# Substitutions in a minibinder against an ArsR family regulator

The surface covered by this 79-residue minibinder was a patch of helices and loops on an ArsR family transcriptional regulator from Bacillales. It offered leucine, methionine and proline side chains, flanked by threonines and charged residues.

Target sequence: MKIPYHPPIESVSFTKVLQALSEPNRVKIIRCLDESGENNCTTYTLRLMLPKSTVSHHIKVLREAGLIQAKIVGKEHFYSLRREEINEKFPGLLDTVIGIEEEDI

Starting binder: NPSGKASDYSEAYQIELGEIAYRRLRKMSVSRIEEIRDIMKAAGPENMFLVQAFEKVIELKKKGEFSRESVIQAFLSVQ

The two are predicted to dock like this:
Amino acid sequence: MKIPYHPPIESVSFTKVLQALSEPNRVKIIRCLDESGENNCTTYTLRLMLPKSTVSHHIKVLREAGLIQAKIVGKEHFYSLRREEINEKFPGLLDTVIGIEEEDI
Amino acid sequence: NPSGKASDYSEAYQIELGEIAYRRLRKMSVSRIEEIRDIMKAAGPENMFLVQAFEKVIELKKKGEFSRESVIQAFLSVQ
Repeated sequence: MKIPYHPPIESVSFTKVLQALSEPNRVKIIRCLDESGENNCTTYTLRLMLPKSTVSHHIKVLREAGLIQAKIVGKEHFYSLRREEINEKFPGLLDTVIGIEEEDI
Repeated sequence: NPSGKASDYSEAYQIELGEIAYRRLRKMSVSRIEEIRDIMKAAGPENMFLVQAFEKVIELKKKGEFSRESVIQAFLSVQ
């Protein structure tokens, strides 16, 4: 198992989090992770109708902003929300993102 | 998902992907699905599992055989 880089929670910037969430597909990825737990790129390729490389880019942006973590098991990449850490540092943020109506994304 | 091959996915995961595809593709025209398939194919070989699955789903829609079960079977049948 391999764990790609994600920033320590102390260094996670609110404005970089907002920048990462300013794209509709990245908001949809966050909401999918809330609903389904760990998923890989192929799930999002189907949910978003985007190629894996495009999904990989979105995942990288979310990971580098500190919103998600990844693990590599064999050839598969699995992602999850850094829910506890983000909820502690930015109370209410994830709940707001998850609670937005689909039409308002 | 470097290889894009069916052997990279468990049967349970292939079923999950089929269920997602059923929901996403049921409201799409055949021509729109073909367009997405072509975009994925052009983007590289890591997408070939989904390209092959979409090929099967396209034929199901053309024949009027598109259903949750047939789409799941299409995903399970990808080489």

At the start, binder L17, I20, L50, F54 and F75 gathered around target L46, while binder L25 and I36 met target M49. All structures and changes in binding here were computed, with nothing measured at the bench. Each round modified the reference, meaning the best design up to that point.

## Round 1: I to V at position 20

With I to V at position 20, predicted binding moved in neither direction. Valine, in the binder's first helix, touched target L46 and R47 as isoleucine had, so the missing carbon appeared dispensable. The starting design remained the reference.

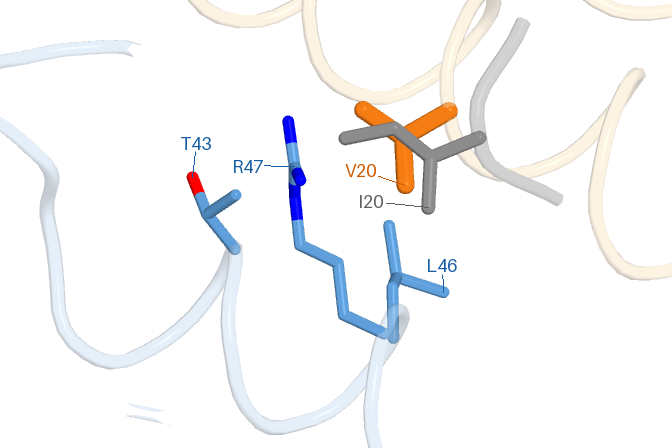
I to V at position 20, with the old side chain gray, the new one orange and target T43, L46 and R47 blue. Each close-up shows one of several predicted models, with close polar atoms joined by dashes; the text follows the consensus of the predictions, so the two can differ.

## Round 2: F to R at position 54

F to R at position 54 left the binder's predicted hold far looser. From the third helix, phenylalanine had rested against target L46 and M49, and the arginine variant could not be placed reliably. Burying a charge among those hydrocarbon-rich side chains was probably too costly.

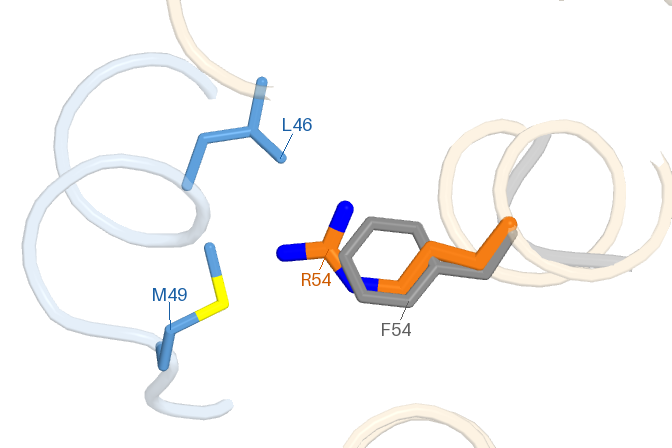
F to R at position 54, overlaid on the earlier pose beside target L46 and M49.

## Round 3: G to D at position 4, N to Q at position 47

Grafting on G to D at position 4 and N to Q at position 47 left the modelled grip about unchanged. Both sat in binder loops. Aspartate formed a salt bridge with target K52, while glutamine kept the hydrogen bond to that residue's backbone and reached target P51. Contacts lost by binder L25, M28 and I39 may have offset these gains, and the pair was dropped.

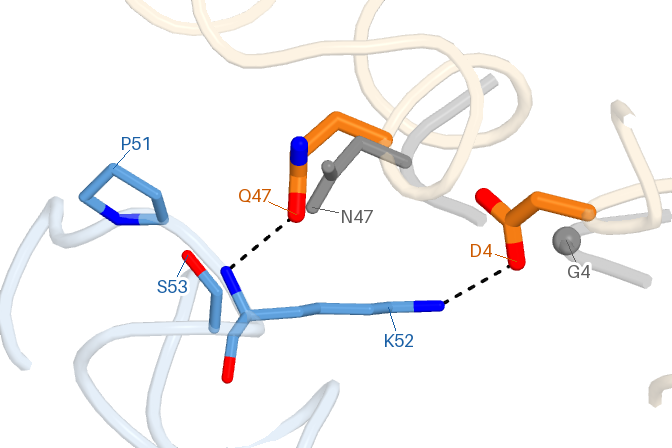
G to D at position 4 and N to Q at position 47, with target P51, K52 and S53.

## Round 4: L to H at position 50

For L to H at position 50, the affinity prediction came back higher. Histidine, in the third helix, kept leucine's contacts with target T45 and L46 but gave up T42. Among other shifts, binder E16 gained a salt bridge to target R47. A ring able to both pack and hydrogen-bond plausibly suited this partly polar spot. This variant became the reference.

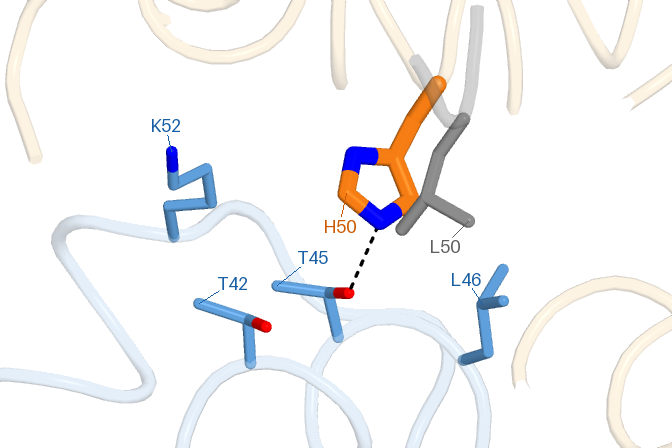
L to H at position 50, with target T42, T45, L46 and K52.

## Round 5: I to L at position 20

The I to L substitution at position 20 reduced predicted affinity. Leucine met the same target residues, T43, L46 and R47, but binder E16 lost its salt bridge. Since valine had been tolerated, the site may have preferred a side chain branched next to the backbone.

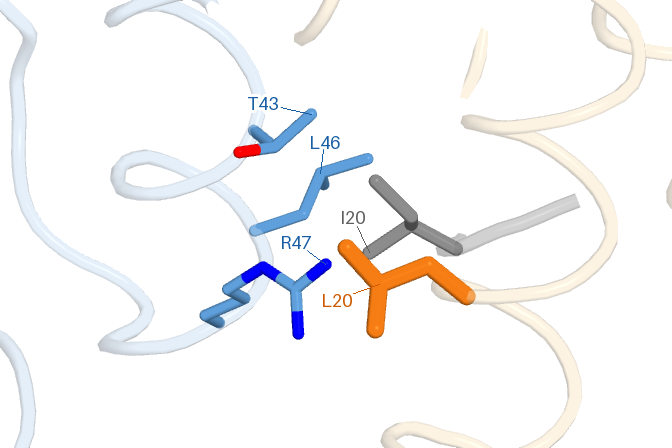
I to L at position 20, with target T43, L46 and R47.

## Round 6: F to R at position 54

F to R at position 54, now alongside binder H50, sent predicted binding sharply downward. The ring that had covered target L46 and M49 was gone, and no dependable complex emerged. Histidine one turn away evidently made the site no more hospitable to charge.

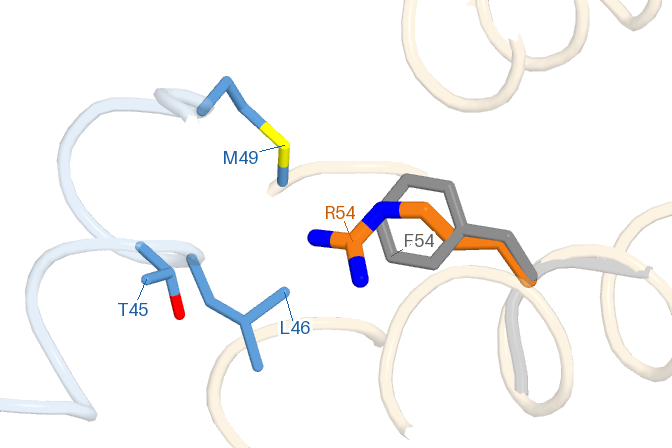
F to R at position 54, superimposed on the earlier pose near target T45, L46 and M49.

## Round 7: Y to H at position 9, I to N at position 20

Y to H at position 9 with I to N at position 20 made the computed hold much looser. The loop tyrosine had touched target T42 and hydrogen-bonded to K52, while isoleucine had lain across T43, L46 and R47. The variant's placement was uncertain. Polar asparagine beside target L46 was a reasonable suspect, but neither substitution was tested alone.

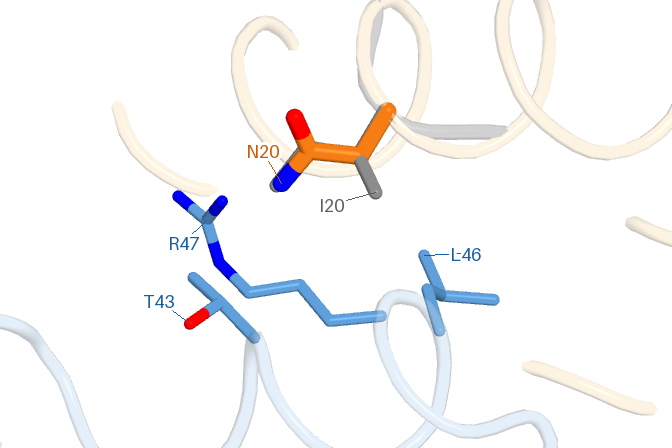
I to N at position 20, laid onto the earlier pose with target T43, L46 and R47.

## Round 8: R to E at position 24, L to M at position 25

Adding R to E at position 24 and L to M at position 25 improved the predicted grip. Both first-helix positions stayed against target M49, and binder M40 gained contact with target L50. However, target R47 lost its backbone hydrogen bond from binder R24 and its salt bridge with binder E16. Less positive charge near R47 might have helped, as might methionine's flexibility, but their effects were not separated. Both entered the reference.

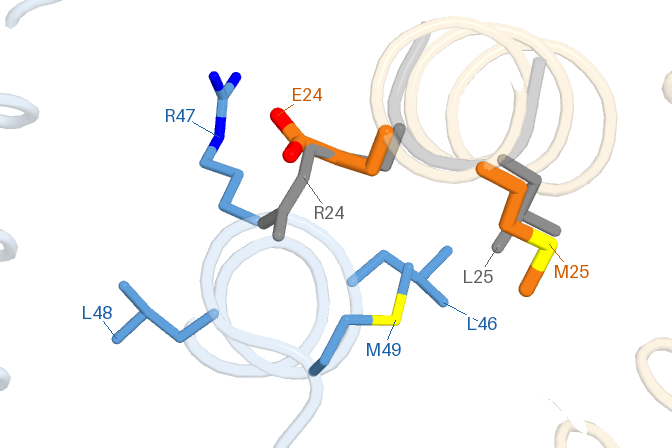
R to E at position 24 and L to M at position 25, with target L46 through M49.

## Round 9: A to W at position 43

The affinity prediction for A to W at position 43 was far lower. Alanine, in the second helix, had sat against target P51, and with tryptophan no convincing binding arrangement was found. There was probably too little room for so large a ring.

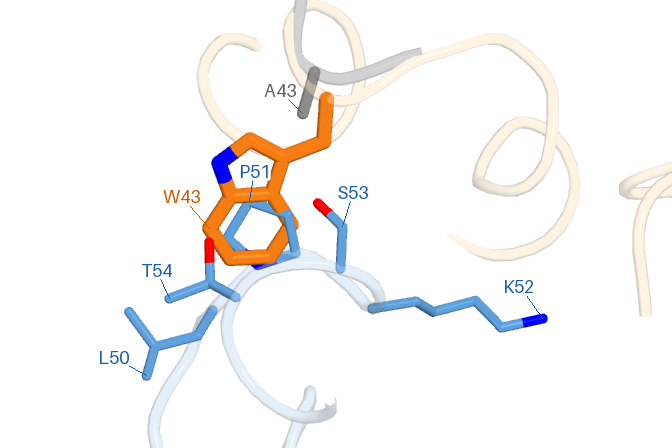
A to W at position 43, placed on the earlier pose beside target L50 through T54.

## Round 10: Y to R at position 9, I to L at position 20

Together, Y to R at position 9 and I to L at position 20 reduced modelled affinity. Arginine traded tyrosine's contacts with target T42 and K52 for a salt bridge to E76. Leucine kept isoleucine's partners, but binder Y13 and L17 lost touch with target T43. Because leucine alone had already hurt, arginine's own effect remained unclear.

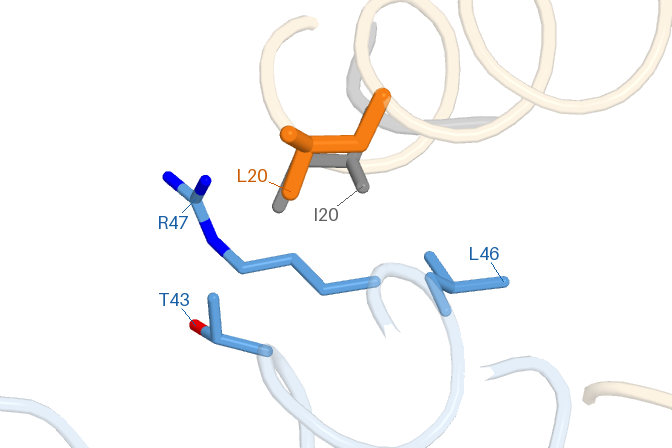
I to L at position 20, next to target T43, L46 and R47.

## Round 11: A to Y at position 21

With A to Y at position 21, predicted binding fell steeply. This first-helix alanine had only grazed target L46, yet the tyrosine variant had no trustworthy placement. Sparse contact apparently did not mean spare room, and the ring may have crowded the interface or the binder's own helices.

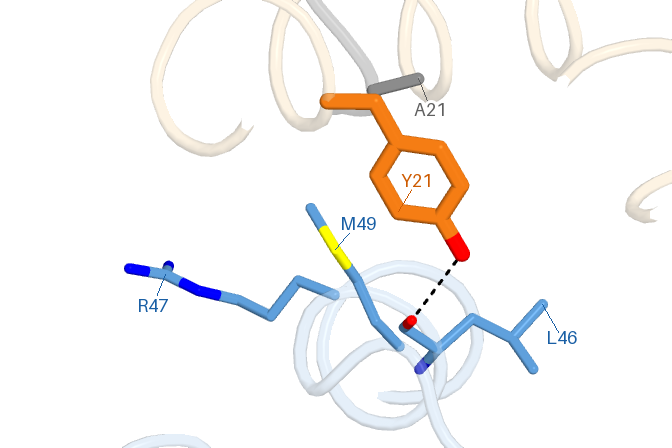
A to Y at position 21, with target L46, R47 and M49.

## Round 12: I to T at position 36

I to T at position 36 left the expected hold about as it was. Threonine preserved this second-helix contact with target M49, perhaps because it kept isoleucine's branching and a methyl group. It was not carried forward.

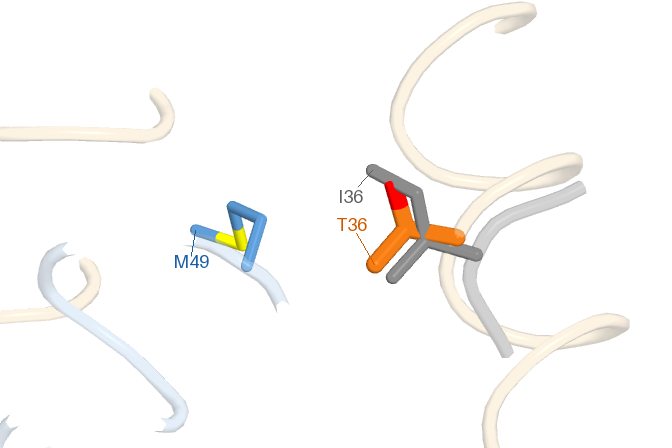
I to T at position 36, beside target M49.

## Round 13: I to L at position 20

Grafting I to L at position 20 alone onto the round 8 reference loosened its predicted grip. Contacts with target T43, L46 and R47 again persisted, though this time binder H50 came away from target T45. The losses differed between backgrounds, suggesting that leucine's shape subtly disturbed the surrounding fit.

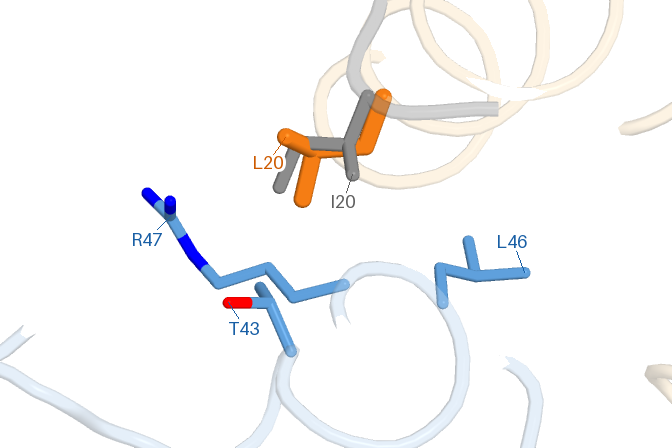
I to L at position 20, shown against target T43, L46 and R47.

## Round 14: I to Y at position 36, F to A at position 54

For I to Y at position 36 with F to A at position 54, computed affinity came back much lower. Tyrosine reached target L46 as well as M49, but alanine made no lasting contact, and binder E24, M25 and M40 all left M49. A ring supplied from another helix seemingly could not replace phenylalanine, although tyrosine may have done harm itself.

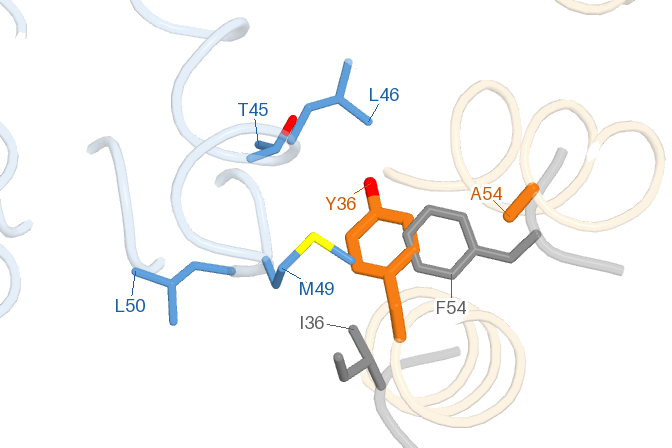
I to Y at position 36 and F to A at position 54, with target T45, L46, M49 and L50.

## Round 15: L to K at position 17, F to I at position 54

L to K at position 17 with F to I at position 54 greatly reduced predicted affinity. The first-helix leucine had covered target T43 and L46, and phenylalanine had bridged L46 and M49. No reliable complex was obtained. A charge beside L46, loss of the ring, or both could have been responsible.

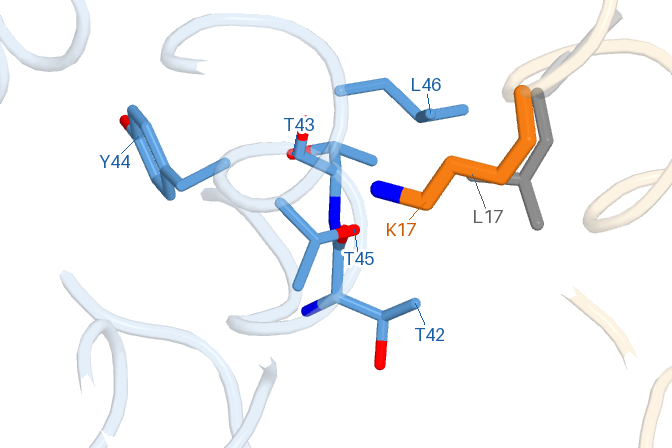
L to K at position 17, overlaid on the earlier pose with target T42 through L46.

## Round 16: E to H at position 16, I to E at position 39

E to H at position 16 with I to E at position 39 moved predicted binding downward. Position 16 only brushed target T43 before and after, whereas glutamate in the second helix largely lost isoleucine's contact with target P51. A carboxylate was plausibly a poor partner for proline, though neither change was isolated.

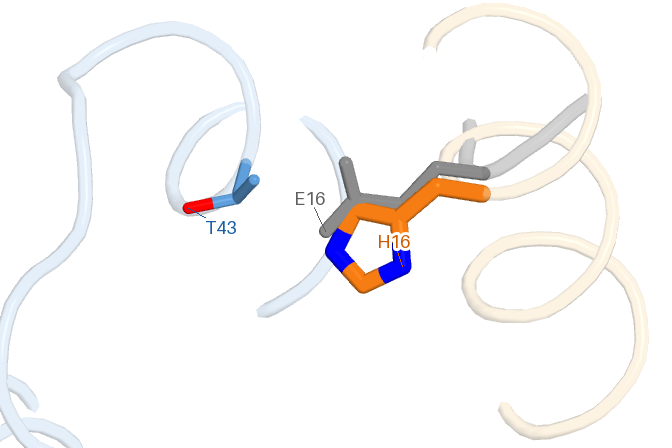
E to H at position 16, near target T43.

## Round 17: Y to Q at position 13

Y to Q at position 13 left the predicted hold tighter. The first-helix tyrosine had hydrogen-bonded to target N40 and the T43 backbone, while glutamine merely skimmed N40, T42 and E76. Those contacts did not explain the gain. It may have come indirectly, since binder E16 settled against target T43 and regained its salt bridge to R47. The substitution was kept.

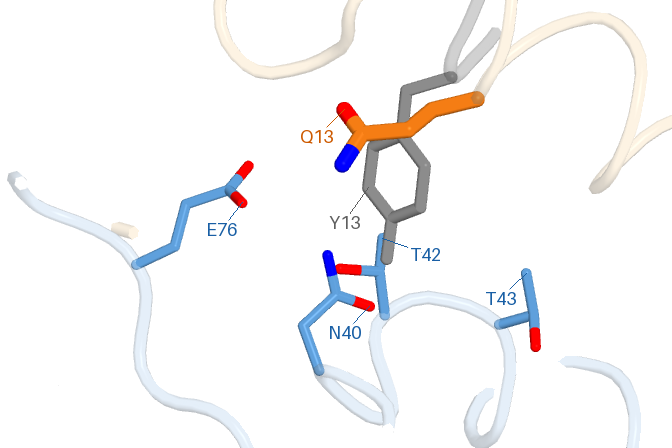
Y to Q at position 13, with target N40, T42, T43 and E76.

## The final design and what the predictions favored

The best design combined L to H at position 50, R to E at position 24, L to M at position 25 and Y to Q at position 13. Its predicted binding was far better than the start's, and its interface was modelled with confidence.

Final binder: NPSGKASDYSEAQQIELGEIAYREMRKMSVSRIEEIRDIMKAAGPENMFHVQAFEKVIELKKKGEFSRESVIQAFLSVQ

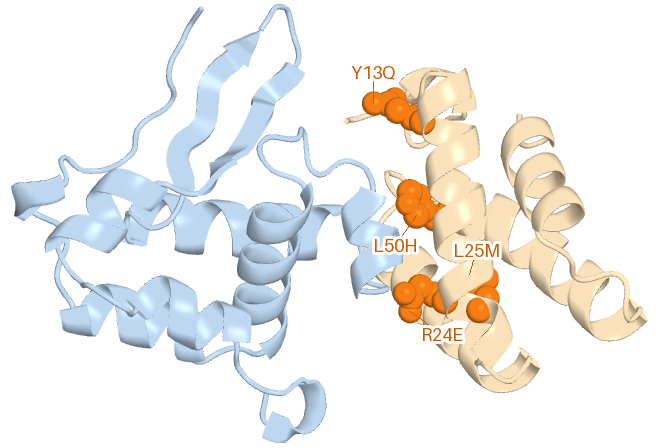
The final complex, with the target pale blue, the binder pale orange and side chains differing from the start as orange spheres.

The predictions favored a hydrophobic cradle for target L46, built from binder L17, I20, F54 and F75. Every variant lacking the F54 ring fared much worse, and position 20 suited isoleucine or valine over leucine. Binder M25, M28, I36 and M40 surrounded target M49, with threonine tolerated at position 36.

Around that center, polar residues fitted well: binder H50 hydrogen-bonded to target T45, binder E16 paired with target R47, and glutamine outperformed tyrosine at position 13. The modelled results argued against large rings at binder A21 and A43, against charge in the cradle, and against assuming that an added salt bridge would be enough to improve a design.